Q: The target is the PCI domain of the Protein CSN12 homolog from Yarrowia lipolytica: CTYSYYRGVLSLMDDDVEQAQNWLTQALNQCFYKSTDNQELILLHLIPVQFLMTNQVPSKAVWEKFPRLHTVYHQMLTALLRGDVLSFDKAVTQRRSLFVKKYLYLAVEKMRVFVFEKLFYRVFLAKDKATRITIDDYQAAAKLVGVDVSPDFLEATVSNMIYHDRLKGYISRERHTVVLRAEGA

The starting binder is a nanobody, numbered sequentially like the target: EVQLQASGGGLVQAGGSLRLSCAASGRTFRIIATAWFRQAPGKEREFVTAIWRSTGSTSYTDSVKGRFTISRDNAKNTVYLEMNSLKPEDTAVYYCATTTNIYILDKLTEENLDYWGQGTQVTVSS

Modelled complex:
Amino acid sequence: CTYSYYRGVLSLMDDDVEQAQNWLTQALNQCFYKSTDNQELILLHLIPVQFLMTNQVPSKAVWEKFPRLHTVYHQMLTALLRGDVLSFDKAVTQRRSLFVKKYLYLAVEKMRVFVFEKLFYRVFLAKDKATRITIDDYQAAAKLVGVDVSPDFLEATVSNMIYHDRLKGYISRERHTVVLRAEGA
Amino acid sequence: EVQLQASGGGLVQAGGSLRLSCAASGRTFRIIATAWFRQAPGKEREFVTAIWRSTGSTSYTDSVKGRFTISRDNAKNTVYLEMNSLKPEDTAVYYCATTTNIYILDKLTEENLDYWGQGTQVTVSS
């Protein structure tokens, strides 16, 4: 339990999320169920890692068993699932000292791209599931929720999502338009 | 990816015993818990028993307590179900299933199990 936990933390220091998941999951499997403090410490590091690798988030039961984890993560995860970039950034900033001290800041920062993914999905729904959405549409939606991002940032973000198969489509750079596949978006 | 192989079913007289096995392969280090479910003809699939991989904690449905024992051999990635004092109402197809969802702490339902084995038939004659 302890060895696997520290190997997981070392992996986070090296920014190796996949290796961190493997070590921290082994640590959790080795941990006695009566050792709530040890489970909490493992989960403190595993929650962002598990989200990055599998998109899983803690259940209500997890929050009830581990109220300190709720205090750390619930606000930022709720904002993430809503596509609420401002609330996500605020929640992370309020806990920045903790995330830096625990070697979690880089992992948490990587989660930010998924907040934009949820925001983009809300734009897709607001556009009546349109297959063509302009970069200006995404920028306008971001501005409505108080986030001022450049068109270049939005294009890079969407390009990264397409490259990693999180979005089915392509970008028409000459039209500044994201073209989505009707059945895979 | 986890693959499950259930075996050990068969025909037995009432009062008899059987031992079922559920062998896991693939990314078995991700398994959090393993459960047995059963489905009698014309009935819904029902929970029988479960074991958590890390702690060895077990749970049993009331109708099998004291007769069935679940155990694990983590080195072989295999979970066993010892069934004793079998009754005709134990007749069913028995399925093993696992979850890899780290957030399922103490209750397993059919909906939160990720991987299912093929069933093995248990028939208990009067």
């Amino acid at each position: 339990c302890t060895y696997s936990y520290y190997r997981g933390v070392l992996s986070l220091m090296d920014d190796d999320v996949e290796q961190a998941q493997n070590w921290l999951t082994q640590a959790l499997n080795q941990c006695f169920y009566k050792s709530t403090d040890n489970q909490e410490l493992i989960l403190l590091h595993l929650i962002p890692v598990q989200f990055l690798m599998t998109n899983q988030v803690p259940s209500k039961a997890v929050w009830e068993k581990f109220p300190r984890l709720h205090t750390v993560y619930h606000q930022m995860l709720t904002a993430l699932l809503r596509g609420d970039v401002l609330s996500f950034d605020k929640a992370v900033t309020q806990r920045r000292s903790l995330f830096v001290k625990k070697y979690l800041y880089l992992a948490v920062e990587k989660m930010r791209v998924f907040v934009f993914e949820k925001l983009f999905y809300r734009v897709f729904l607001a556009k009546d599931k349109a297959t063509r959405i302009t970069i200006d549409d995404y920028q306008a939606a971001a501005k409505l929720v108080g986030v001022d991002v450049s068109p270049d940032f939005l294009e890079a973000t969407v390009s990264n999502m397409i490259y990693h198969d999180r979005l089915k489509g392509y970008i028409s750079r000459e039209r500044h338009t994201v073209v989505l596949r009707a059945e895979g978006a | 990816e986890v693959q499950l192989q259930a075996s050990g079913g068969g025909l037995v007289q009432a009062g008899g015993s059987l031992r079922l096995s559920c062998a896991a392969s693939g990314r078995t280090f991700r398994i959090i818990a393993t459960a047995w479910f059963r489905q009698a003809p014309g009935k819904e699939r029902e929970f029988v028993t479960a074991i958590w991989r890390s702690t060895g904690s077990t749970s049993y449905t009331d109708s099998v307590k004291g007769r069935f024992t679940i155990s694990r051999d983590n080195a072989k990635n295999t979970v066993y179900l010892e069934m004793n004092s079998l009754k005709p109402e134990d007749t069913a197809v028995y399925y093993c299933a696992t979850t890899t969802n780290i957030y399922i702490l103490d209750k397993l339902t059919e909906e939160n199990l990720d991987y299912w084995g093929q069933g093995t038939q248990v028939t208990v004659s009067s």

A: Every structure and binding effect discussed here is predicted by computation rather than measured in a laboratory.

Q: Tell me whether the F29E+T55G+Y103I mutant gains or loses affinity for the target.

A: It is predicted to lose affinity. In the starting design, which is our template until something beats it, Phe29 in CDR1 lies against the target's Asn22 and makes a backbone hydrogen bond to its Asn29. Thr55 in CDR2 rests on target Tyr33, and Tyr103 in CDR3 spreads across target Ile47, Gln50, Gln56, Val57, Pro58 and Val62. The mutant has no reliable pose. Removing the ring from that largely nonpolar patch may be costly, but any of the swaps could be responsible.

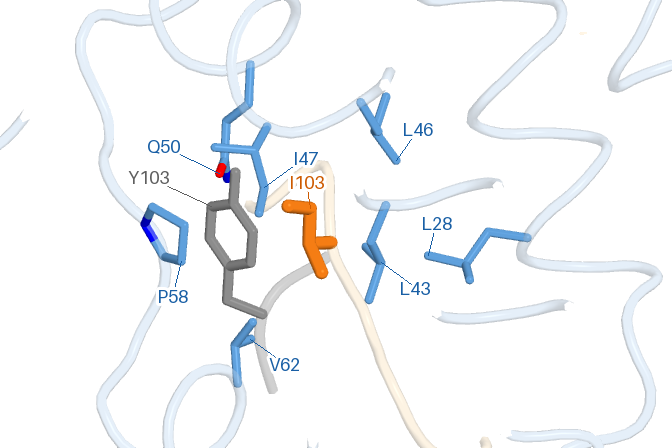
Y103I near target Ile47, Gln50, Pro58 and Val62, with the old side chain gray, the new one orange and target residues blue. These views use one predicted model apiece and draw its polar contacts as dashes; the description keeps to bonds found in a majority of the models.

Q: Should I expect S54Q to boost binding?

A: No, expect no real change. The binder's Ser54, in CDR2, sits against target Asn29, and glutamine does the same. The longer polar side chain finds no additional partner, and the template stays.

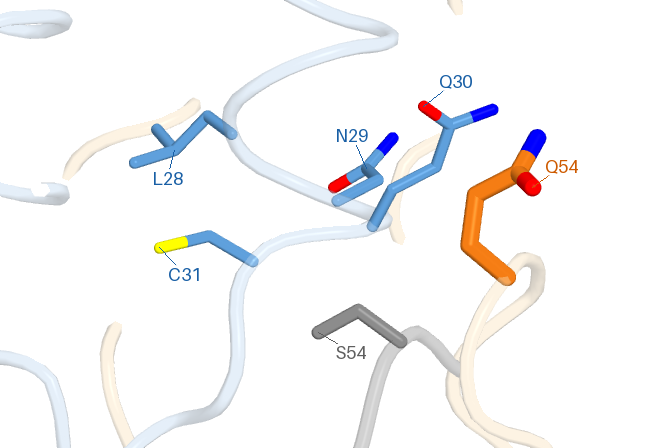
S54Q beside target Leu28, Asn29, Gln30 and Cys31.

Q: Does T55Y damage the interface?

A: No, predicted binding holds. The binder's residue 55 leaves target Tyr33 for Gln39, while its Arg53 picks up target Asn29. The aromatic ring seems to trade one contact for another without net benefit, so it is not kept.

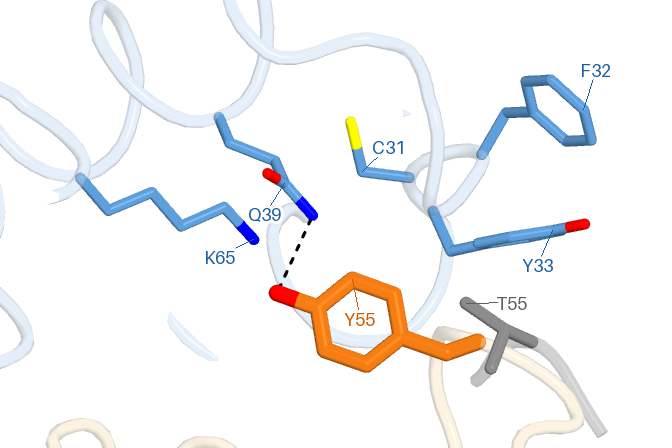
T55Y with target Phe32, Tyr33, Gln39 and Lys65.

Q: What does R30Y+I31L+S54E do to affinity?

A: It reduces predicted affinity. In the template's CDR1, Arg30 only brushes target Gln21, Asn22 and Thr25, and Ile31 grazes target Asn29, where the binder's Ser54 also rests. The mutant cannot be placed with confidence, so the contacts don't reveal whether the new ring, the altered branching or the negative charge is at fault.

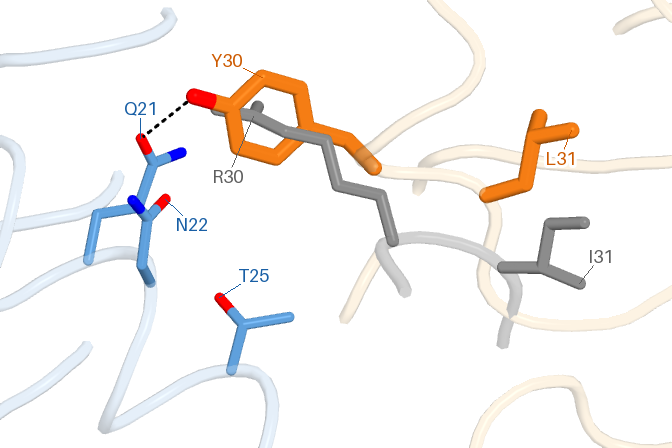
R30Y and I31L near target Gln21, Asn22 and Thr25.

Q: Is S54Y+T55S bad news for binding?

A: No, the prediction is neither good nor bad. The binder's Tyr54 keeps the contact with target Asn29 and extends to Gln26. Its smaller Ser55, however, loses Thr55's contact with target Tyr33 and just skims Asn29. The gain and loss may cancel, and the template is unchanged.

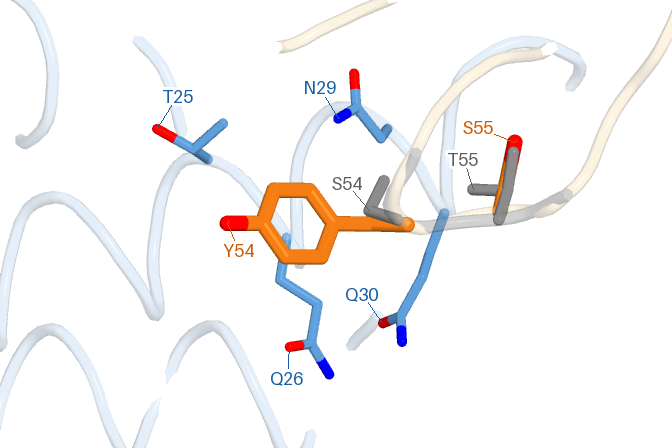
S54Y and T55S near target Gln26 and Asn29, with the old binder laid onto the new pose.

Q: Say whether I102D+Y103F+L105S hurts or helps binding.

A: It hurts, by prediction, and no dependable pose emerges. In the template's CDR3, Ile102 fits against target Leu28, Leu46 and Gln50, Tyr103 covers the patch around target Ile47 and Pro58, and Leu105 leans on target Val62. Putting a charge beside leucines and a small polar group beside valine plausibly spoils this hydrophobic fit, though no single swap can be blamed.

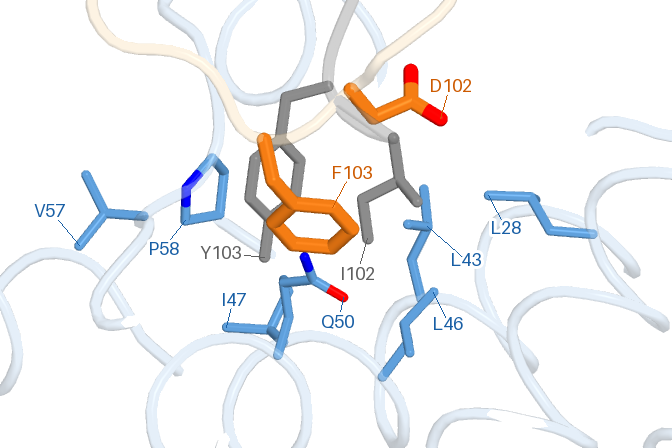
Y103F and I102D among target Leu28, Leu46, Ile47, Gln50 and Pro58.

Q: Does the F29I+R30F mutant gain or lose affinity?

A: It gains predicted affinity and becomes the template. The binder's Ile29 still meets target Asn22, although the backbone hydrogen bond to target Asn29 drops out. Where Arg30 made only glancing contact, Phe30 lies against Gln21, Asn22 and Thr25 on a target helix. The binder's Arg53 also settles on target Asn29. A flat ring may cover those polar side chains better than a flexible arginine, but this mutant doesn't separate the two swaps.

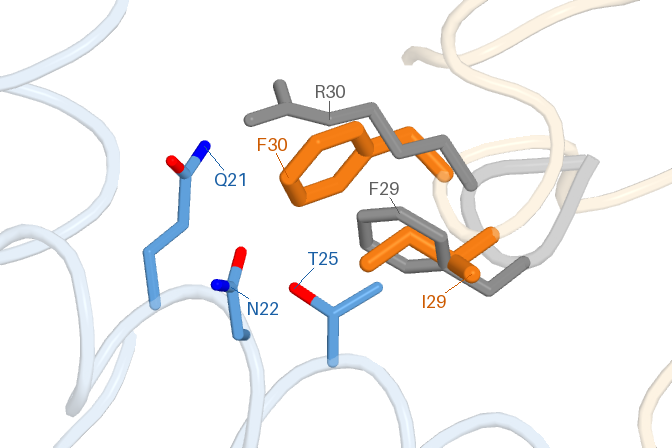
F29I and R30F beside target Gln21, Asn22 and Thr25.

Q: Should I expect I31L+S57F+I102A to boost binding?

A: No, expect a decline, with no trustworthy pose. In the template, Ile31 hardly reaches target Asn29 and Ser57 in CDR2 has no lasting contact, whereas Ile102 nestles against target Leu28, Leu46 and Gln50. Alanine may be too small to fill that space. Still, I31L has now appeared in two weaker mutants, and S57F can't be excluded.

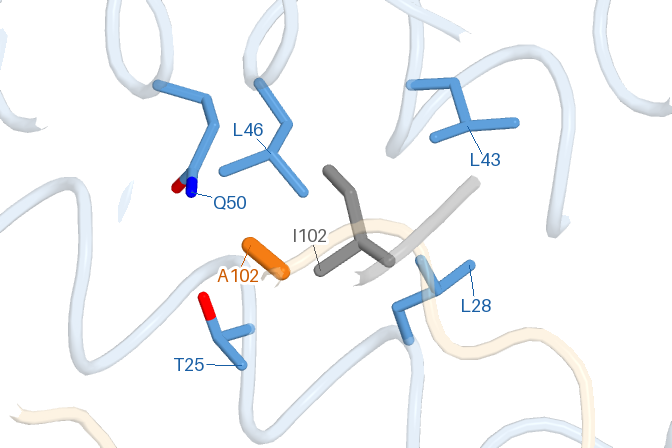
I102A facing target Leu28, Leu43, Leu46 and Gln50.

Q: Does F30S+R53N+T100L damage the interface?

A: Yes, binding likely suffers, and the mutant's position on the target is uncertain. It gives up the Phe30 ring that covers target Gln21, Asn22 and Thr25, and shortens Arg53, which rests on target Asn29. It also enlarges CDR3's Thr100, at the fringe of target Gln50 and Gln56. Lost packing is a reasonable guess, but the three effects can't be untangled.

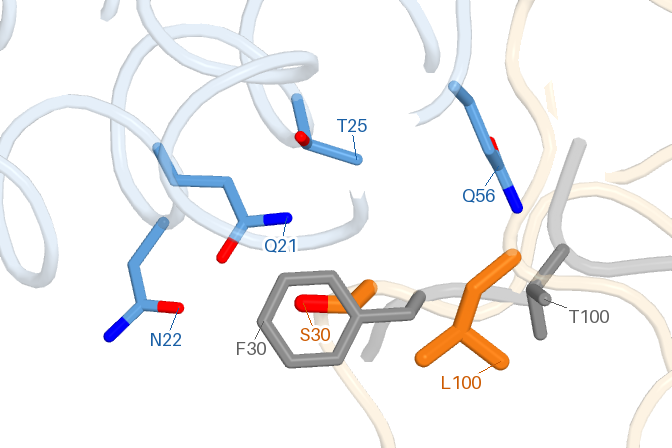
F30S and T100L with target Gln21, Asn22, Thr25 and Gln56.

Q: What does S54G do to affinity?

A: It leaves predicted affinity about where it was. Without a side chain, the binder's residue 54 merely grazes target Asn29 and Tyr33, and its neighbor Arg53 loses contact with Asn29. Those contacts apparently contribute little here. The template keeps its serine.

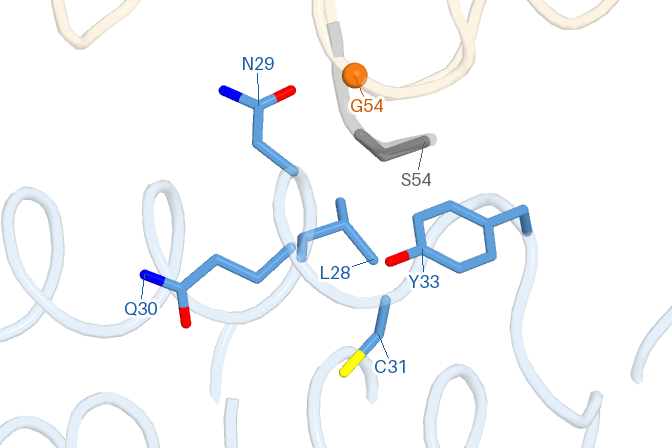
S54G near target Leu28, Asn29 and Tyr33.

Q: Is S54G+I102P+D114N bad news for binding?

A: No, it's good news in the prediction, and this is the new template. The binder's Gly54 only skims target Asn29. Its Pro102 keeps Ile102's contacts with target Leu46 and Gln50 but loses Leu28, and position 114 in CDR3 has no steady contact as aspartate or asparagine. Since S54G alone is neutral, the gain probably involves the other swaps. Proline may stiffen the loop while staying nonpolar, or removing a charge may help. The contacts don't decide it.

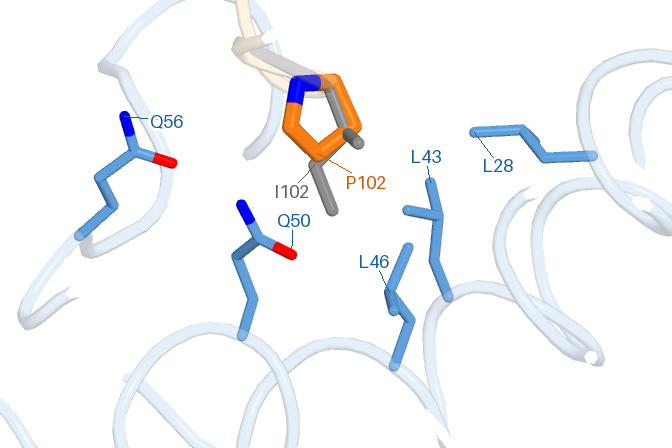
I102P among target Leu28, Leu46, Gln50 and Gln56.

Q: Does L113V hurt or help?

A: It helps predicted binding and is carried forward. Neither leucine nor valine at this CDR3 position touches the target consistently, so contacts offer no explanation. An indirect effect on the loop's shape is possible.

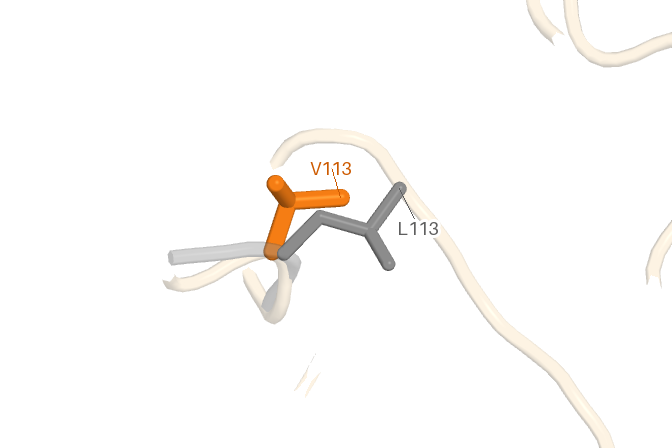
L113V, with no target residue close enough to be drawn.

Q: Does the F30R mutant gain or lose affinity?

A: It loses a great deal of predicted affinity. Restoring the binder's original arginine creates a salt bridge with target Glu18 and hydrogen bonds to Gln21 and Asn22, but sacrifices the ring's packing against Gln21, Asn22 and Thr25. Polar bonds at a surface must compete with water, which may be why they fail to compensate. This single swap shows that Phe30 matters, and the template retains it.

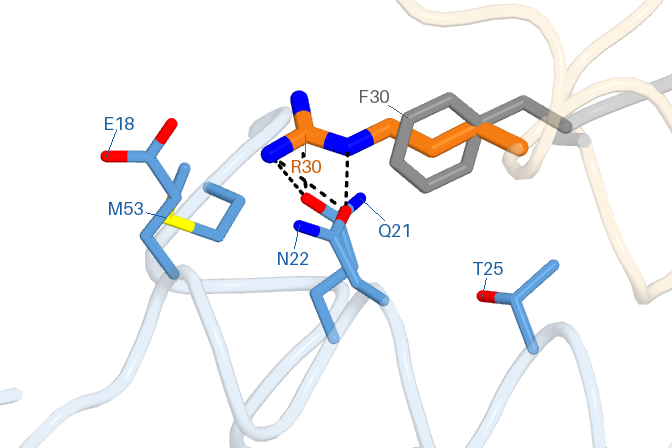
F30R with target Glu18, Gln21, Asn22 and Thr25.

Q: Should I expect Y103F to boost binding?

A: No, expect about the same binding. The binder's Phe103 keeps all of tyrosine's packing partners on the target, from Ile47 to Val62, and adds Leu43. The hydrogen bond to target Ser59 survives because it comes from the backbone. The hydroxyl looks dispensable, which suggests the ring does the work. The template stays as it is.

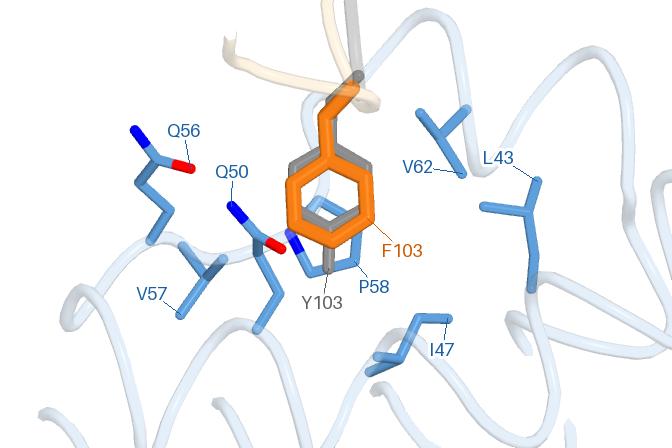
Y103F against target Leu43, Ile47, Gln50, Val57, Pro58 and Val62.

Q: Does L105I damage the interface?

A: No, it likely benefits binding, and it joins the template. Both residues at this CDR3 position rest on Ala61, Val62 and Lys65 of a target helix, so the partners alone don't explain the gain. Isoleucine branches closer to the backbone and might fit more snugly or steady the loop.

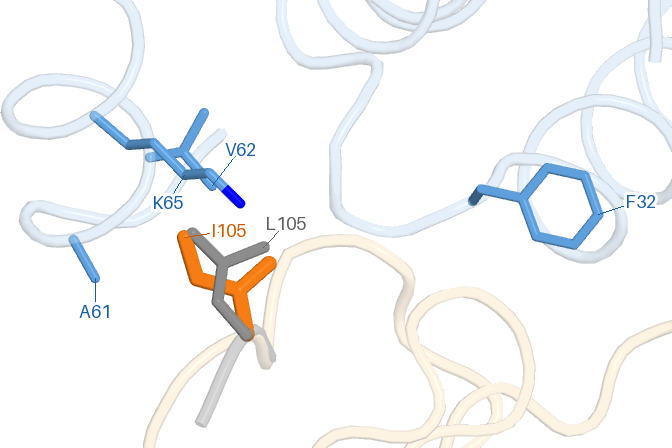
L105I beside target Ala61, Val62 and Lys65.

Q: What does I32Q+G54Y+Y103F do to affinity?

A: It raises predicted affinity, and all three swaps enter the template. In CDR1, Ile32 only brushes target Thr25 and Asn29, whereas Gln32 hydrogen bonds to Asn29, a natural pairing of amides. The binder's Tyr54 replaces glycine's faint contacts with packing on target Leu28 and Gln39, plus a backbone hydrogen bond to Gln39. Its Phe103 keeps tyrosine's contacts.

Elsewhere, the binder's Thr55 gains target Lys65 and its Asp106 gains target Ala61, while its Ile31 loses a backbone hydrogen bond to target Asn29. Y103F is neutral alone on an earlier template, so Gln32 and Tyr54 are the likelier contributors, though neither is isolated.

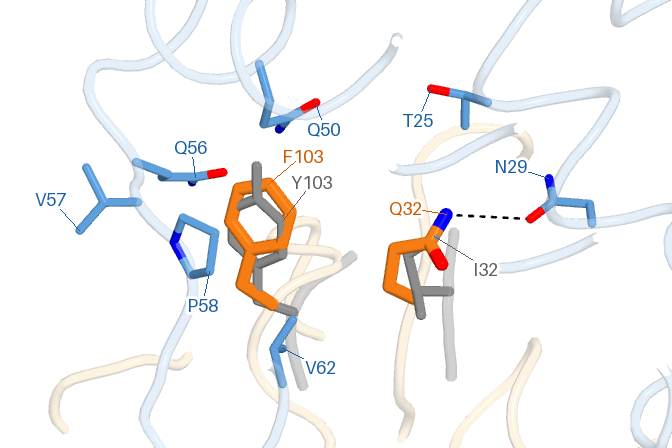
Y103F and I32Q with target Thr25, Asn29, Gln50, Pro58 and Val62.

Q: Is R27V bad news for binding?

A: No, it is predicted to be neither good nor bad. Arg27 in the binder's CDR1 scarcely reaches target Asn22, and valine makes no lasting contact. Little seems to be at stake at this edge, and the swap is not kept.

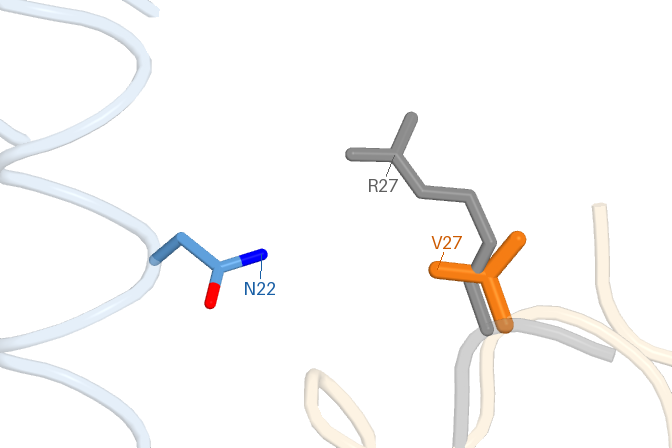
R27V near target Asn22.

Q: Which design is best overall?

A: The one carrying F29I+R30F+I32Q+S54Y+I102P+Y103F+L105I+L113V+D114N. It has a confidently modelled interface and is predicted to bind far better than the start: EVQLQASGGGLVQAGGSLRLSCAASGRTIFIQATAWFRQAPGKEREFVTAIWRYTGSTSYTDSVKGRFTISRDNAKNTVYLEMNSLKPEDTAVYYCATTTNPFIIDKLTEENVNYWGQGTQVTVSS

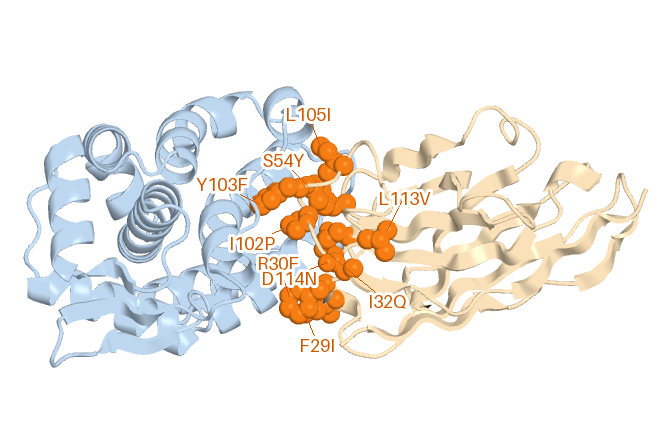
The whole final complex, with the target pale blue, the binder pale orange and side chains that differ from the start as orange spheres.

Q: What does this target want from a binder?

A: The predictions favor nonpolar packing from CDR3. That means an aromatic ring at binder position 103, either tyrosine or phenylalanine, over target Ile47, Gln50, Gln56, Val57, Pro58 and Val62, with a backbone bond to Ser59. Beside it, they favor proline or isoleucine at 102 against target Leu46 and Gln50, and isoleucine over leucine at 105 against target Ala61, Val62 and Lys65.

In CDR1, they favor phenylalanine at 30 on target Gln21, Asn22 and Thr25, with Ile29 alongside. The binder's Gln32, bonded to target Asn29, and Tyr54, on target Leu28 and Gln39, have support only as part of a combination, and position 54 otherwise tolerates varied sizes. Valine at binder position 113 is preferred despite making no steady contact.

The clearest thing to avoid is arginine in place of the binder's Phe30, even with the salt bridge it offers. The predictions also disfavor mutants that put aspartate or alanine at 102, isoleucine at 103 or serine at 105, although each of those comes with other swaps, so its own cost is uncertain.